Researcher: Two sequences to begin with, the target first.
Target, a nucleoside diphosphate kinase-like domain from a candidate-phyla bacterium: MYKERTDLTYSYIKAENGMENAEEILRRLQEAGFKIIGQKLFRYTETTAKDLYGEHEGKHFYERLMTFTCSADVIALVLQKDNAVEAWRDFIGDTKKPAEGTIRYLFQIPNDGEKNVVHGTDKPERVREEALTPFPELAYLWE
Starting binder, a nanobody: QVQLVESGGGLVQPGRSLRLSCAASGYTFRFNYRAWYRQAPGKQRELVASIYSRGLMLYADSVKGRFTISRDNGKNTVYLQMNSLKPEDTAVYYCNVKGGGYWGQGTQVTVSS

Predicted starting complex, target first:
């Protein structure tokens, strides 16, 4: 049985535009009050990418998403803030029409699909599962 | 159009040093991120070191303390100083910008007695 938390979220900074701008993304998220609990260079494999994105199997973009996710090292992050999942998704912005000042507004190339700079866990109940792939050492946070 | 040219690879004995260079041309002067990856036979490319325009540097655990990444923005060049080389450092080393977006052709580093 796992401890429920609302103050953590999982993210990773994606290849290409994400990694290109990681220094600025890391600076901005901390200025916005997110505390970095975990940060590591990580490489998704086909297996671990399926664990993250397998619900999209069969959709027209799935193969591109999987190829891109596994294409290069990324920076995996566990972040802390009140209502972290919602706060992070607001901070990074919508993929299609990111609000001014969000990470995607600043760094996303419009209409670039899966290359939307950063990942944010979409529901609080999925945070632990997503985080423990790159951060098995952080399992204690949900005990 | 982005072109990345690596140089400085070679055959060296364990314990020795090499310095790799990557000269960039074309649109690369706008990239904040410069990195070195390596690929050993039968393995996937792995990140070795990266450096950002304001000085953030990230290293793979396997090279920390032995390798140093640096950049010279005036020459649009990134360097990898590789000290205390080990046989397991044998690989093709690739320059990379834009976090996996653009790659050089690679330079071979072989560490063997």
């Amino acid at each position: 049985m796992y401890k429920e938390r609302t103050d953590l979220t999982y993210s990773y900074i994606k290849a290409e535009n994400g990694m290109e701008n990681a220094e600025e993304i890391l600076r901005r998220l901390q200025e916005a009050g997110f505390k970095i609990i975990g940060q590591k260079l990580f490489r998704y494999t086909e297996t671990t990418a399926k664990d993250l994105y397998g619900e999209h199997e069969g959709k027209h973009f799935y193969e591109r998403l999987m190829t891109f996710t596994c294409s290069a090292d990324v920076i995996a992050l566990v972040l802390q803030k009140d209502n972290a999942v919602e706060a992070w998704r607001d901070f990074i912005g919508d993929t299609k029409k990111p609000a001014e000042g969000t990470i995607r507004y600043l760094f996303q190339i419009p209409n670039d699909g899966e290359k939307n700079v950063v990942h944010g866990t979409d529901k609080p109940e999925r945070v632990r599962e997503e985080a423990l792939t790159p951060f098995p050492e952080l399992a204690y946070l949900w005990e | 159009q982005v072109q990345l040219v690596e140089s400085g690879g070679g055959l060296v004995q364990p314990g020795r040093s090499l310095r790799l260079s990557c000269a960039a041309s074309g649109y690369t002067f706008r990239f904040n991120y410069r990195a070195w990856y390596r690929q050993a036979p039968g393995k996937q490319r792995e990140l070795v070191a990266s450096i950002y325009s304001r000085g953030l540097m990230l290293y793979a655990d396997s090279v920390k303390g032995r390798f140093t990444i640096s950049r010279d923005n005036g020459k649009n060049t990134v360097y990898l100083q590789m000290n205390s080389l080990k046989p397991e450092d044998t690989a093709v080393y690739y320059c990379n910008v834009k976090g996996g977006g653009y790659w050089g052709q690679g330079t071979q580093v072989t560490v063997s007695s």
Where does the nanobody sit?

Modeller: Mostly on a target helix running from Met19 to Arg27. It also reaches Glu16 and Arg43 in loops, Leu41 and Ile75 on strands, and Asp73 in another loop. On the binder, CDR1 (Phe31, Asn32, Tyr33) lies on the target's Glu20. CDR2 (Tyr52 to Leu58) runs along the helix to Glu23, with Leu58 on Leu41 and Ile75. Framework residues Tyr37, Gln44, Arg45 and Leu47 meet Arg43, Leu41 and Asp73, and CDR3 touches down through Gly99. Binder numbers simply count along the chain, not by an antibody scheme. The structures, and every verdict on binding, come from a structure prediction model's rating of each interface, not from measurement.

Researcher: The first candidate is Gly100Glu, in CDR3. Gly100 only grazes the target's Glu16. Is predicted binding increased, decreased or unchanged?

Modeller: Decreased, by a large predicted margin, so the starting design stays the baseline. The model no longer settles on a docked arrangement, so there are no new contacts to read. A likely reason is charge: the swap puts a negative side chain near the target's negative Glu16.

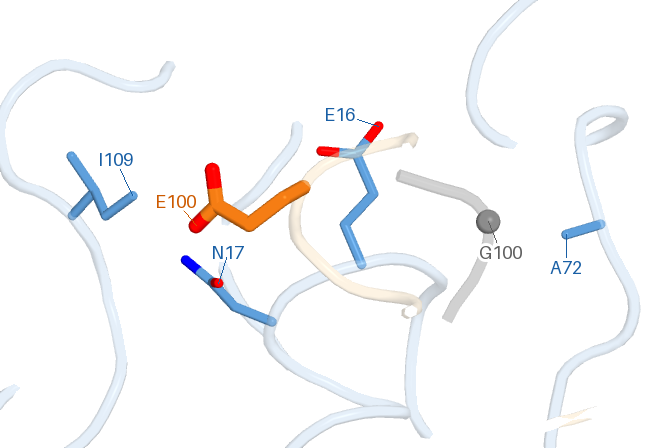
Close-up of Gly100Glu laid onto the earlier design's pose, with the old side chain gray, the new one orange, and target residues Glu16, Asn17, Ala72 and Ile109 blue. Each close-up shows one of several predicted models, with close polar atoms joined by dashes; only those that persist from model to model count as bonds in the text.

Researcher: Next is Lys98Arg, also in CDR3. Lys98 sits at the edge of the site, loosely near the target's Glu16, Asn17, Glu20 and Ile109. Is this candidate predicted to be a poorer binder than the baseline?

Modeller: No, it is predicted to be an equivalent binder, and the baseline doesn't change. Arg98 lies against Glu20 and forms a salt bridge with it. Meanwhile Phe31 loses its packing on Glu20, and Asn32 loses its backbone hydrogen bond there. Perhaps the new charge pairing is offset by what CDR1 gives up on the same residue.

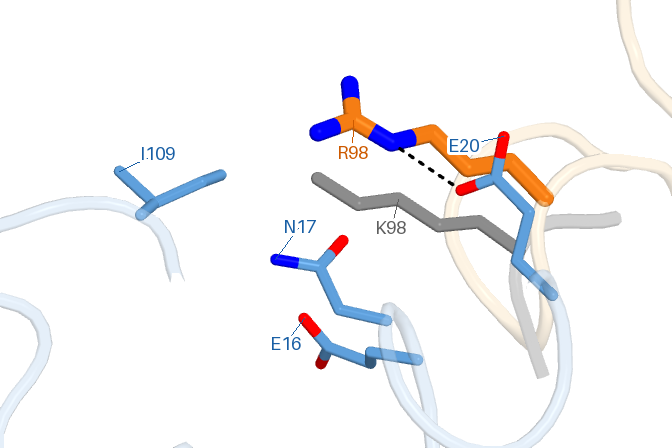
Close-up of Lys98Arg with target residues Glu16, Asn17, Glu20 and Ile109.

Researcher: Then Gly99Ala, one position along. Gly99 makes a backbone-to-backbone hydrogen bond with the target's Glu16. Does predicted binding drop?

Modeller: No, it climbs, and the predicted gain is large. Gly99Ala is carried forward as the new baseline. Ala99 packs on Glu16 and Glu20, and its backbone now hydrogen-bonds to Glu20 instead of Glu16. Asn32 picks up a hydrogen bond to the target's Asn21, while Phe31 loses its packing on Glu20. The added methyl probably helps by giving CDR3 a small surface to rest on the helix, where glycine has no side chain to offer.

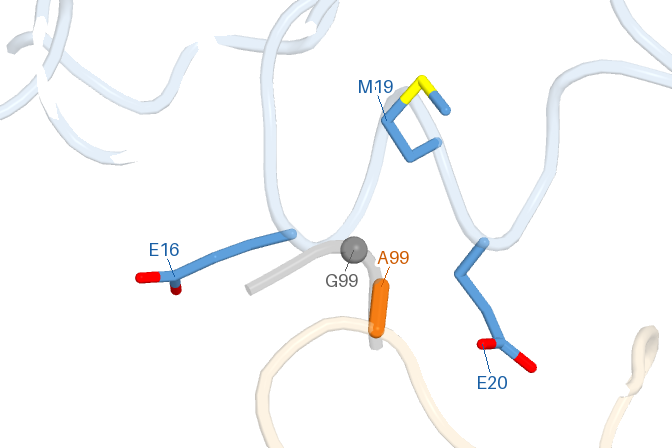
Close-up of Gly99Ala with target residues Glu16, Met19 and Glu20.

Researcher: On that baseline, Tyr52Phe in CDR2. Tyr52 packs on the target's Met19, Ala22 and Glu23, and its side chain hydrogen-bonds to the backbone of Met19. Could you check whether the swap is predicted to give the target a stronger partner?

Modeller: No, a much weaker one by prediction, so it is dropped. Phe52 keeps all the packing but loses the hydrogen bond to Met19. Around it, Tyr37 gains hydrogen bonds to Asp73, while Asn32 loses its bond to Asn21 and Leu47 its backbone bond to Asp73. The swap removes only a hydroxyl, so that group's polar contact probably matters here.

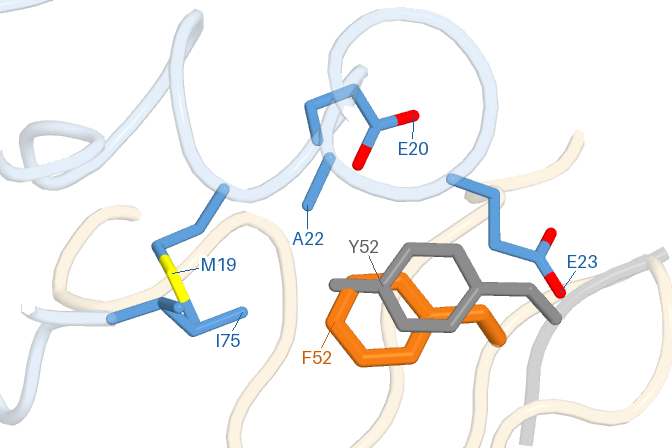
Close-up of Tyr52Phe with target residues Met19, Glu20, Ala22, Glu23 and Ile75.

Researcher: Phe31Tyr, in CDR1, is the reverse change. Phe31 now has only marginal contact with the target's Glu20. How is binding predicted to move: up, down or not at all?

Modeller: Unchanged, as predicted, and the baseline keeps Phe31. Tyr31 is just as marginal beside Glu20. A side chain this far out of the contact probably has little influence either way.

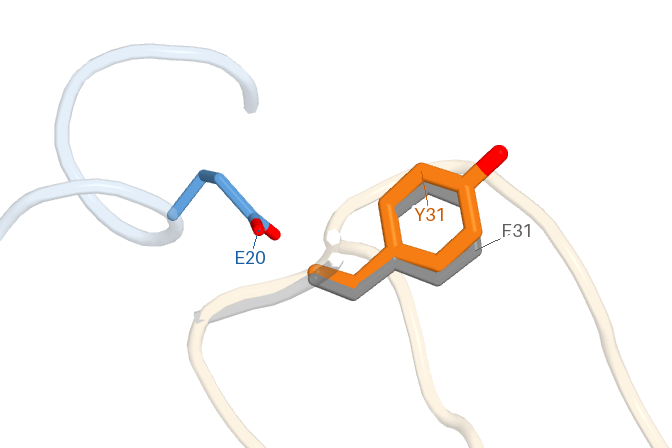
Close-up of Phe31Tyr with target residue Glu20.

Researcher: Back to CDR2 for Arg54Phe. Arg54 packs on the target's Glu23 and hydrogen-bonds to it through its backbone, though its positive charge also lies close to the target's Arg27. Is the candidate predicted to bind more poorly than the baseline?

Modeller: Yes, it is predicted to be a far poorer binder, and Arg54 stays. No dependable docking emerges for Phe54. Removing the charge does end the awkward closeness to Arg27, but it also takes a positive group away from Glu23, and a greasy ring probably suits such charged surroundings badly.

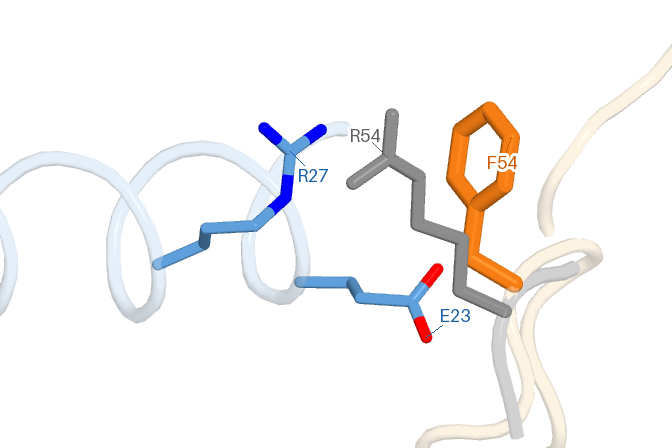
Close-up of Arg54Phe with target residues Glu23 and Arg27.

Researcher: Tyr33Thr, in CDR1. Tyr33 packs on the target's Glu20. Does predicted binding fall?

Modeller: Yes, it drops, and the predicted loss is large. The baseline keeps Tyr33. The model cannot place this candidate with confidence. Threonine is much smaller and has no aromatic ring, so it probably cannot cover the helix as tyrosine does.

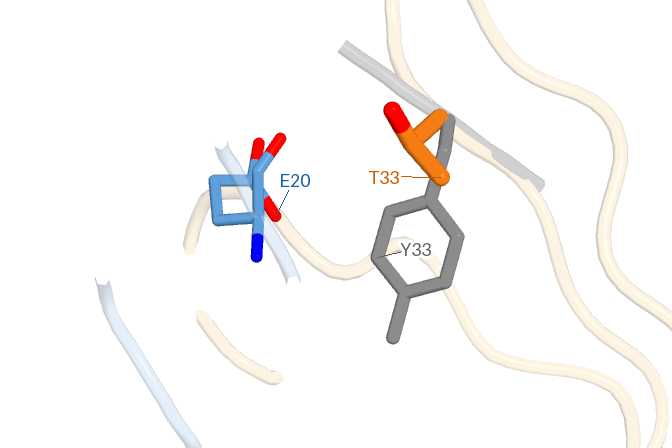
Close-up of Tyr33Thr laid onto the earlier design's pose, with target residue Glu20.

Researcher: Leu58Phe, at the far end of CDR2. Leu58 packs on the target's Leu41 and Ile75. Is the swap predicted to make a stronger partner for the target?

Modeller: No, a far weaker one is predicted, and Leu58 remains. The docked arrangement is lost. Phenylalanine is also hydrophobic, so greasiness alone isn't enough; its larger, rigid ring may not fit the space leucine fills.

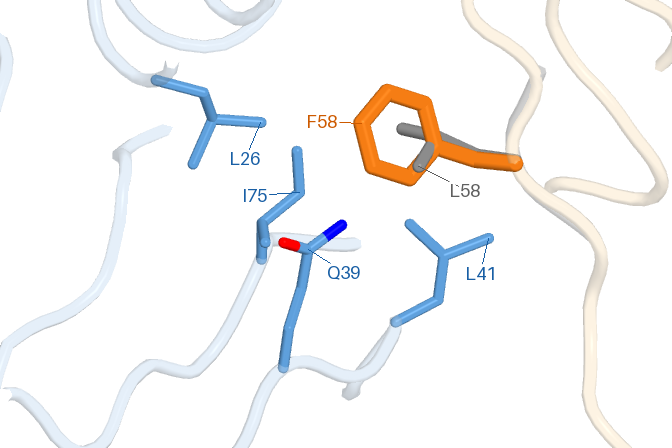
Close-up of Leu58Phe laid onto the earlier design's pose, with target residues Leu26, Gln39, Leu41 and Ile75.

Researcher: And Leu58Lys, at that same contact with Leu41 and Ile75? Would you class predicted binding as increased, decreased or unchanged?

Modeller: Decreased, again by a large predicted margin, and the baseline stands. This candidate has no reliable pose either. Lysine puts a charge against two hydrophobic target residues, which is likely to be costly.

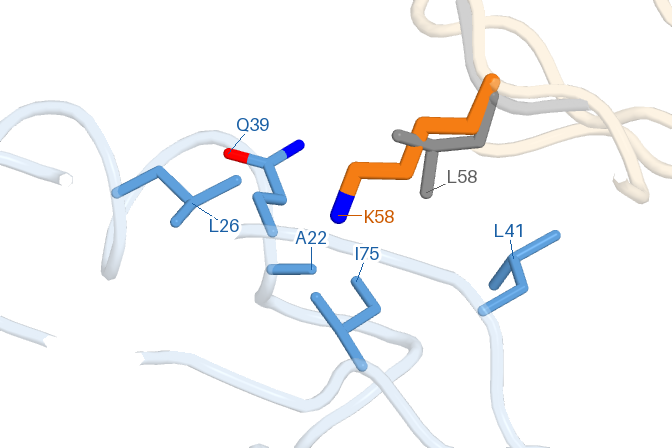
Close-up of Leu58Lys laid onto the earlier design's pose, with target residues Ala22, Leu26, Gln39, Leu41 and Ile75.

Researcher: Asn32Tyr, in CDR1. Asn32 is busy: it packs on the target's Glu20, hydrogen-bonds to it through both backbone and side chain, and hydrogen-bonds to Asn21. Is this candidate predicted to be a poorer binder than the baseline?

Modeller: Yes, a much poorer one by prediction, so Asn32 is kept. No trustworthy interface forms around Tyr32. Asparagine is small and polar, and a bulky ring probably can't take over its close hydrogen bonding.

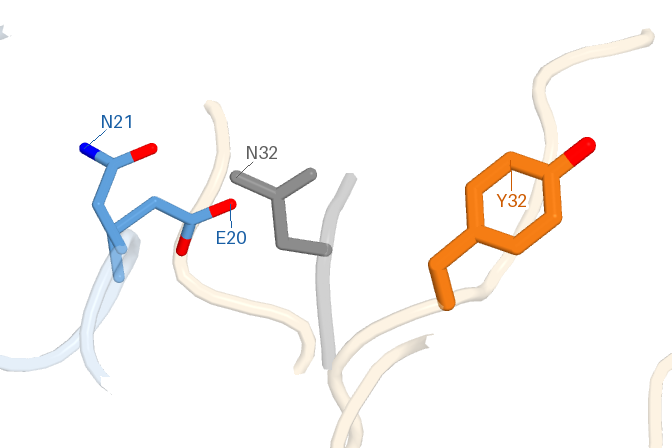
Close-up of Asn32Tyr laid onto the earlier design's pose, with target residues Glu20 and Asn21.

Researcher: Tyr52Arg returns to the residue that packs on Met19, Ala22 and Glu23 and hydrogen-bonds to Met19's backbone. Does predicted binding drop this time?

Modeller: Yes, it drops sharply in the prediction, and Tyr52 stays. The model finds no settled pose. Arginine could pair with the target's Glu23 in principle, but it lacks both the ring and the hydroxyl of tyrosine, and that loss probably outweighs the added charge.

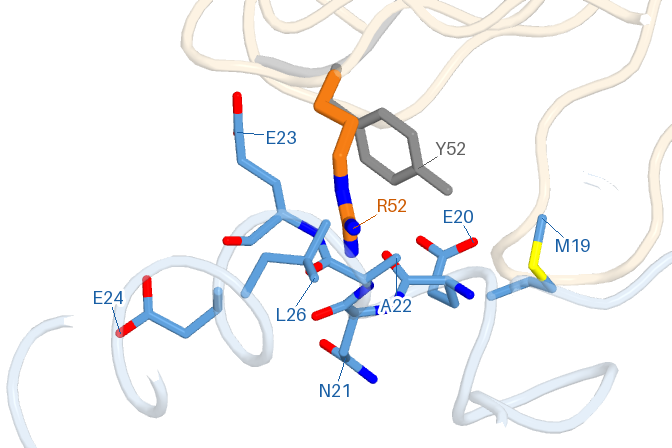
Close-up of Tyr52Arg laid onto the earlier design's pose, with target residues Met19, Glu20, Asn21, Ala22, Glu23, Glu24 and Leu26.

Researcher: Val97Lys, at the start of CDR3. Val97 has no steady contact with the target. Is the candidate predicted to be a stronger partner than the baseline?

Modeller: No, a far weaker one, as modelled, and Val97 stays. Confidence in the docking disappears. The contacts don't explain this, since there were none to lose. An effect within the nanobody itself is possible, but nothing here shows it.

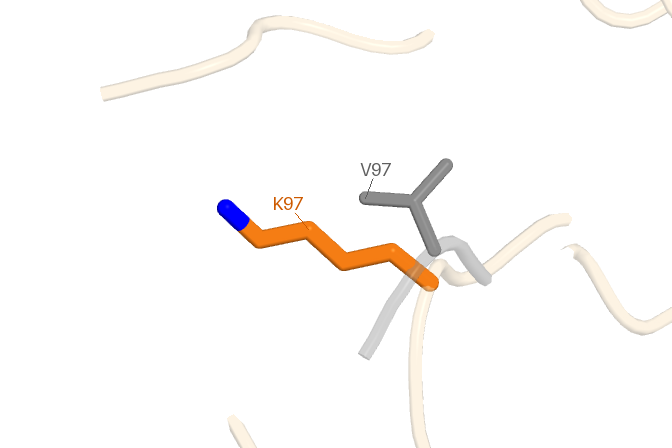
Close-up of Val97Lys laid onto the earlier design's pose, with no target residue close enough to be drawn.

Researcher: Lys98Tyr, next door. On the current baseline, Lys98 has only a passing contact with the target's Glu20. Which way does predicted binding go, if it moves?

Modeller: Decreased: a plain predicted loss, though not a collapse, and Lys98 is retained. Tyr98 actually packs on Glu20, more contact than lysine made. The likely cost is the positive charge, which lysine keeps near the acidic Glu16 and Glu20 and tyrosine lacks.

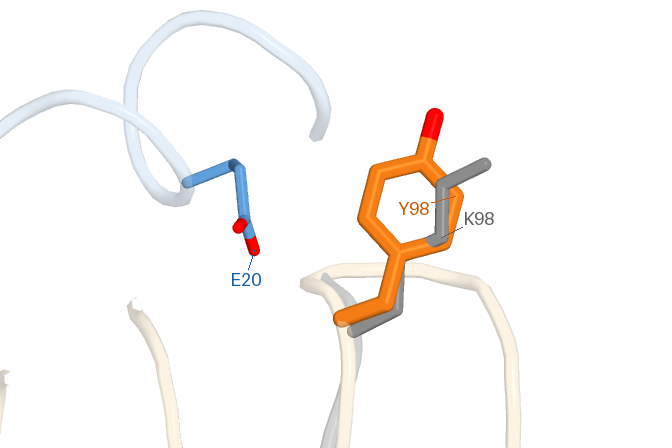
Close-up of Lys98Tyr with target residue Glu20.

Researcher: Asn32Arg, at the position that hydrogen-bonds to Glu20 and Asn21. Is it predicted to bind the target less well than the baseline does?

Modeller: Yes, it is predicted to be a far poorer binder, and Asn32 stays again. The pose is not dependable. Even a positive charge beside Glu20 doesn't rescue it, so size is the likelier problem: arginine, like tyrosine, is much bulkier than asparagine.

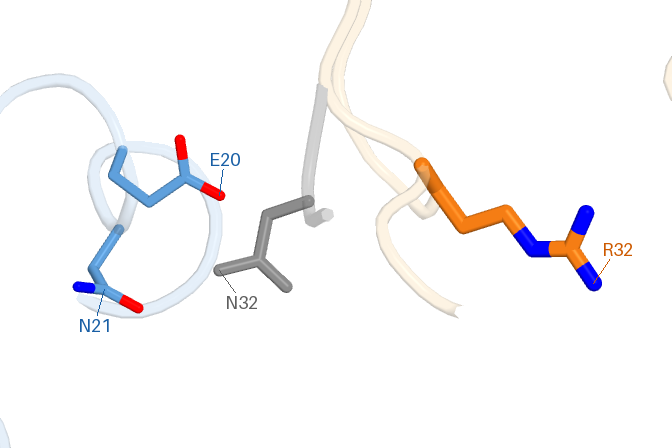
Close-up of Asn32Arg laid onto the earlier design's pose, with target residues Glu20 and Asn21.

Researcher: Ala99Arg, at the CDR3 position already changed once. Ala99 packs on the target's Glu16 and Glu20, with a backbone hydrogen bond to Glu20. Does predicted binding suffer?

Modeller: Yes, it drops, by a plain predicted margin, and Ala99 stays. Arg99 packs on Glu16 and forms a salt bridge with it, and Leu56 gains packing on the target's Leu26. But the contacts to Glu20 from residue 99 are gone, as are Asn32's backbone bond to Glu20 and its bond to Asn21. The larger side chain probably disturbs this close fit more than its salt bridge repays.

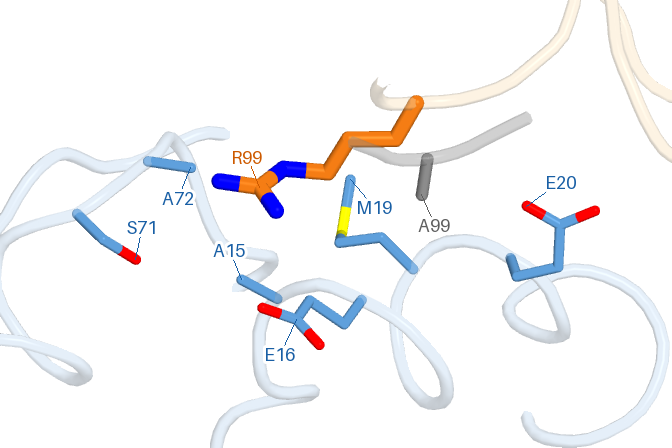
Close-up of Ala99Arg with target residues Ala15, Glu16, Met19, Glu20, Ser71 and Ala72.

Researcher: Gly55Tyr, in CDR2. Gly55 hydrogen-bonds through its backbone to the target's Glu23. Is the swap predicted to yield a stronger partner?

Modeller: No, a much weaker one by prediction, and Gly55 stays. No firm docking survives. Glycine has no side chain, so a large ring probably crowds a spot where the backbone comes close to the helix.

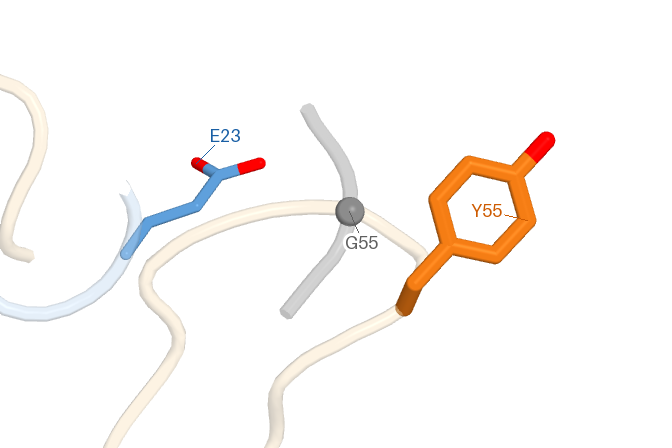
Close-up of Gly55Tyr with target residue Glu23.

Researcher: Tyr33Phe, in CDR1, where tyrosine packs on the target's Glu20. Is predicted binding increased, decreased or unchanged?

Modeller: Increased, by a plain predicted margin, so Tyr33Phe joins Gly99Ala in the baseline. Phe33 packs on Met19 as well as Glu20, and its backbone hydrogen-bonds to Glu20. Asn32 gives up its bond to Asn21. Tyr33's hydroxyl had no hydrogen bond to the target, so losing it probably costs little, while the ring is kept.

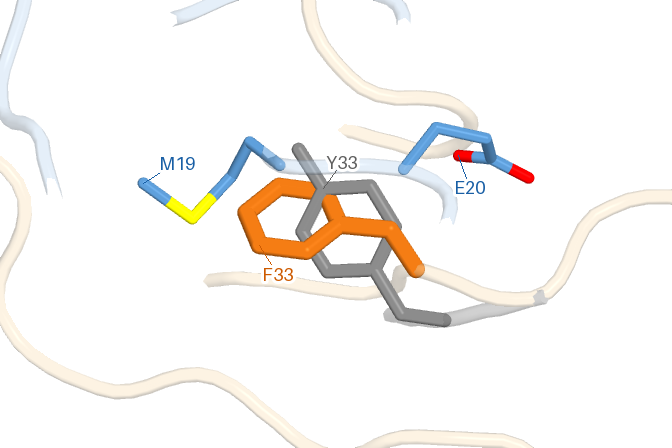
Close-up of Tyr33Phe with target residues Met19 and Glu20.

Researcher: Where does that leave the design?

Modeller: The best design overall is Gly99Ala+Tyr33Phe, predicted to be far better than the start, with a confident modelled interface.
Final binder: QVQLVESGGGLVQPGRSLRLSCAASGYTFRFNFRAWYRQAPGKQRELVASIYSRGLMLYADSVKGRFTISRDNGKNTVYLQMNSLKPEDTAVYYCNVKAGGYWGQGTQVTVSS

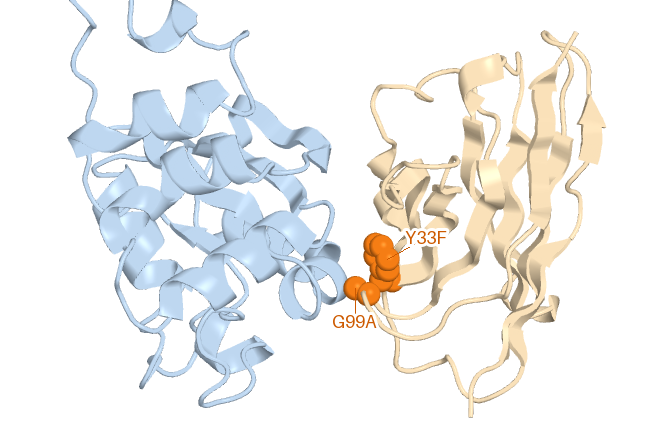
The whole final complex, with the target pale blue, the binder pale orange, and the side chains that differ from the start shown as orange spheres.

Researcher: So what does this target want from a binder?

Modeller: The predictions favor a close fit along the Met19 to Glu23 stretch of the helix. Position 33 wants an aromatic ring, phenylalanine over tyrosine, and not threonine. Position 52 wants tyrosine, ring and hydroxyl together, since neither phenylalanine nor arginine holds up. Position 32 wants a compact polar asparagine; tyrosine and arginine both fail.

In CDR3, position 99 favors alanine, with glycine too bare and arginine too large. Position 98 seems to prefer a positive charge: arginine matches lysine on the starting design, while tyrosine loses ground on the improved one. A negative charge at position 100 is best avoided, and Val97 is best left alone, though the contacts don't say why.

In CDR2, keep Gly55 free of a bulky side chain, Arg54 beside Glu23, and Leu58 against Leu41 and Ile75, where both a larger ring and a charge fail. Arg45, Leu47 and Leu56 also contact the target in the final model, but no swap tests them, so their importance is only inferred. The broader caution is that a new salt bridge or extra packing does not guarantee a better prediction if it disturbs the contacts around it.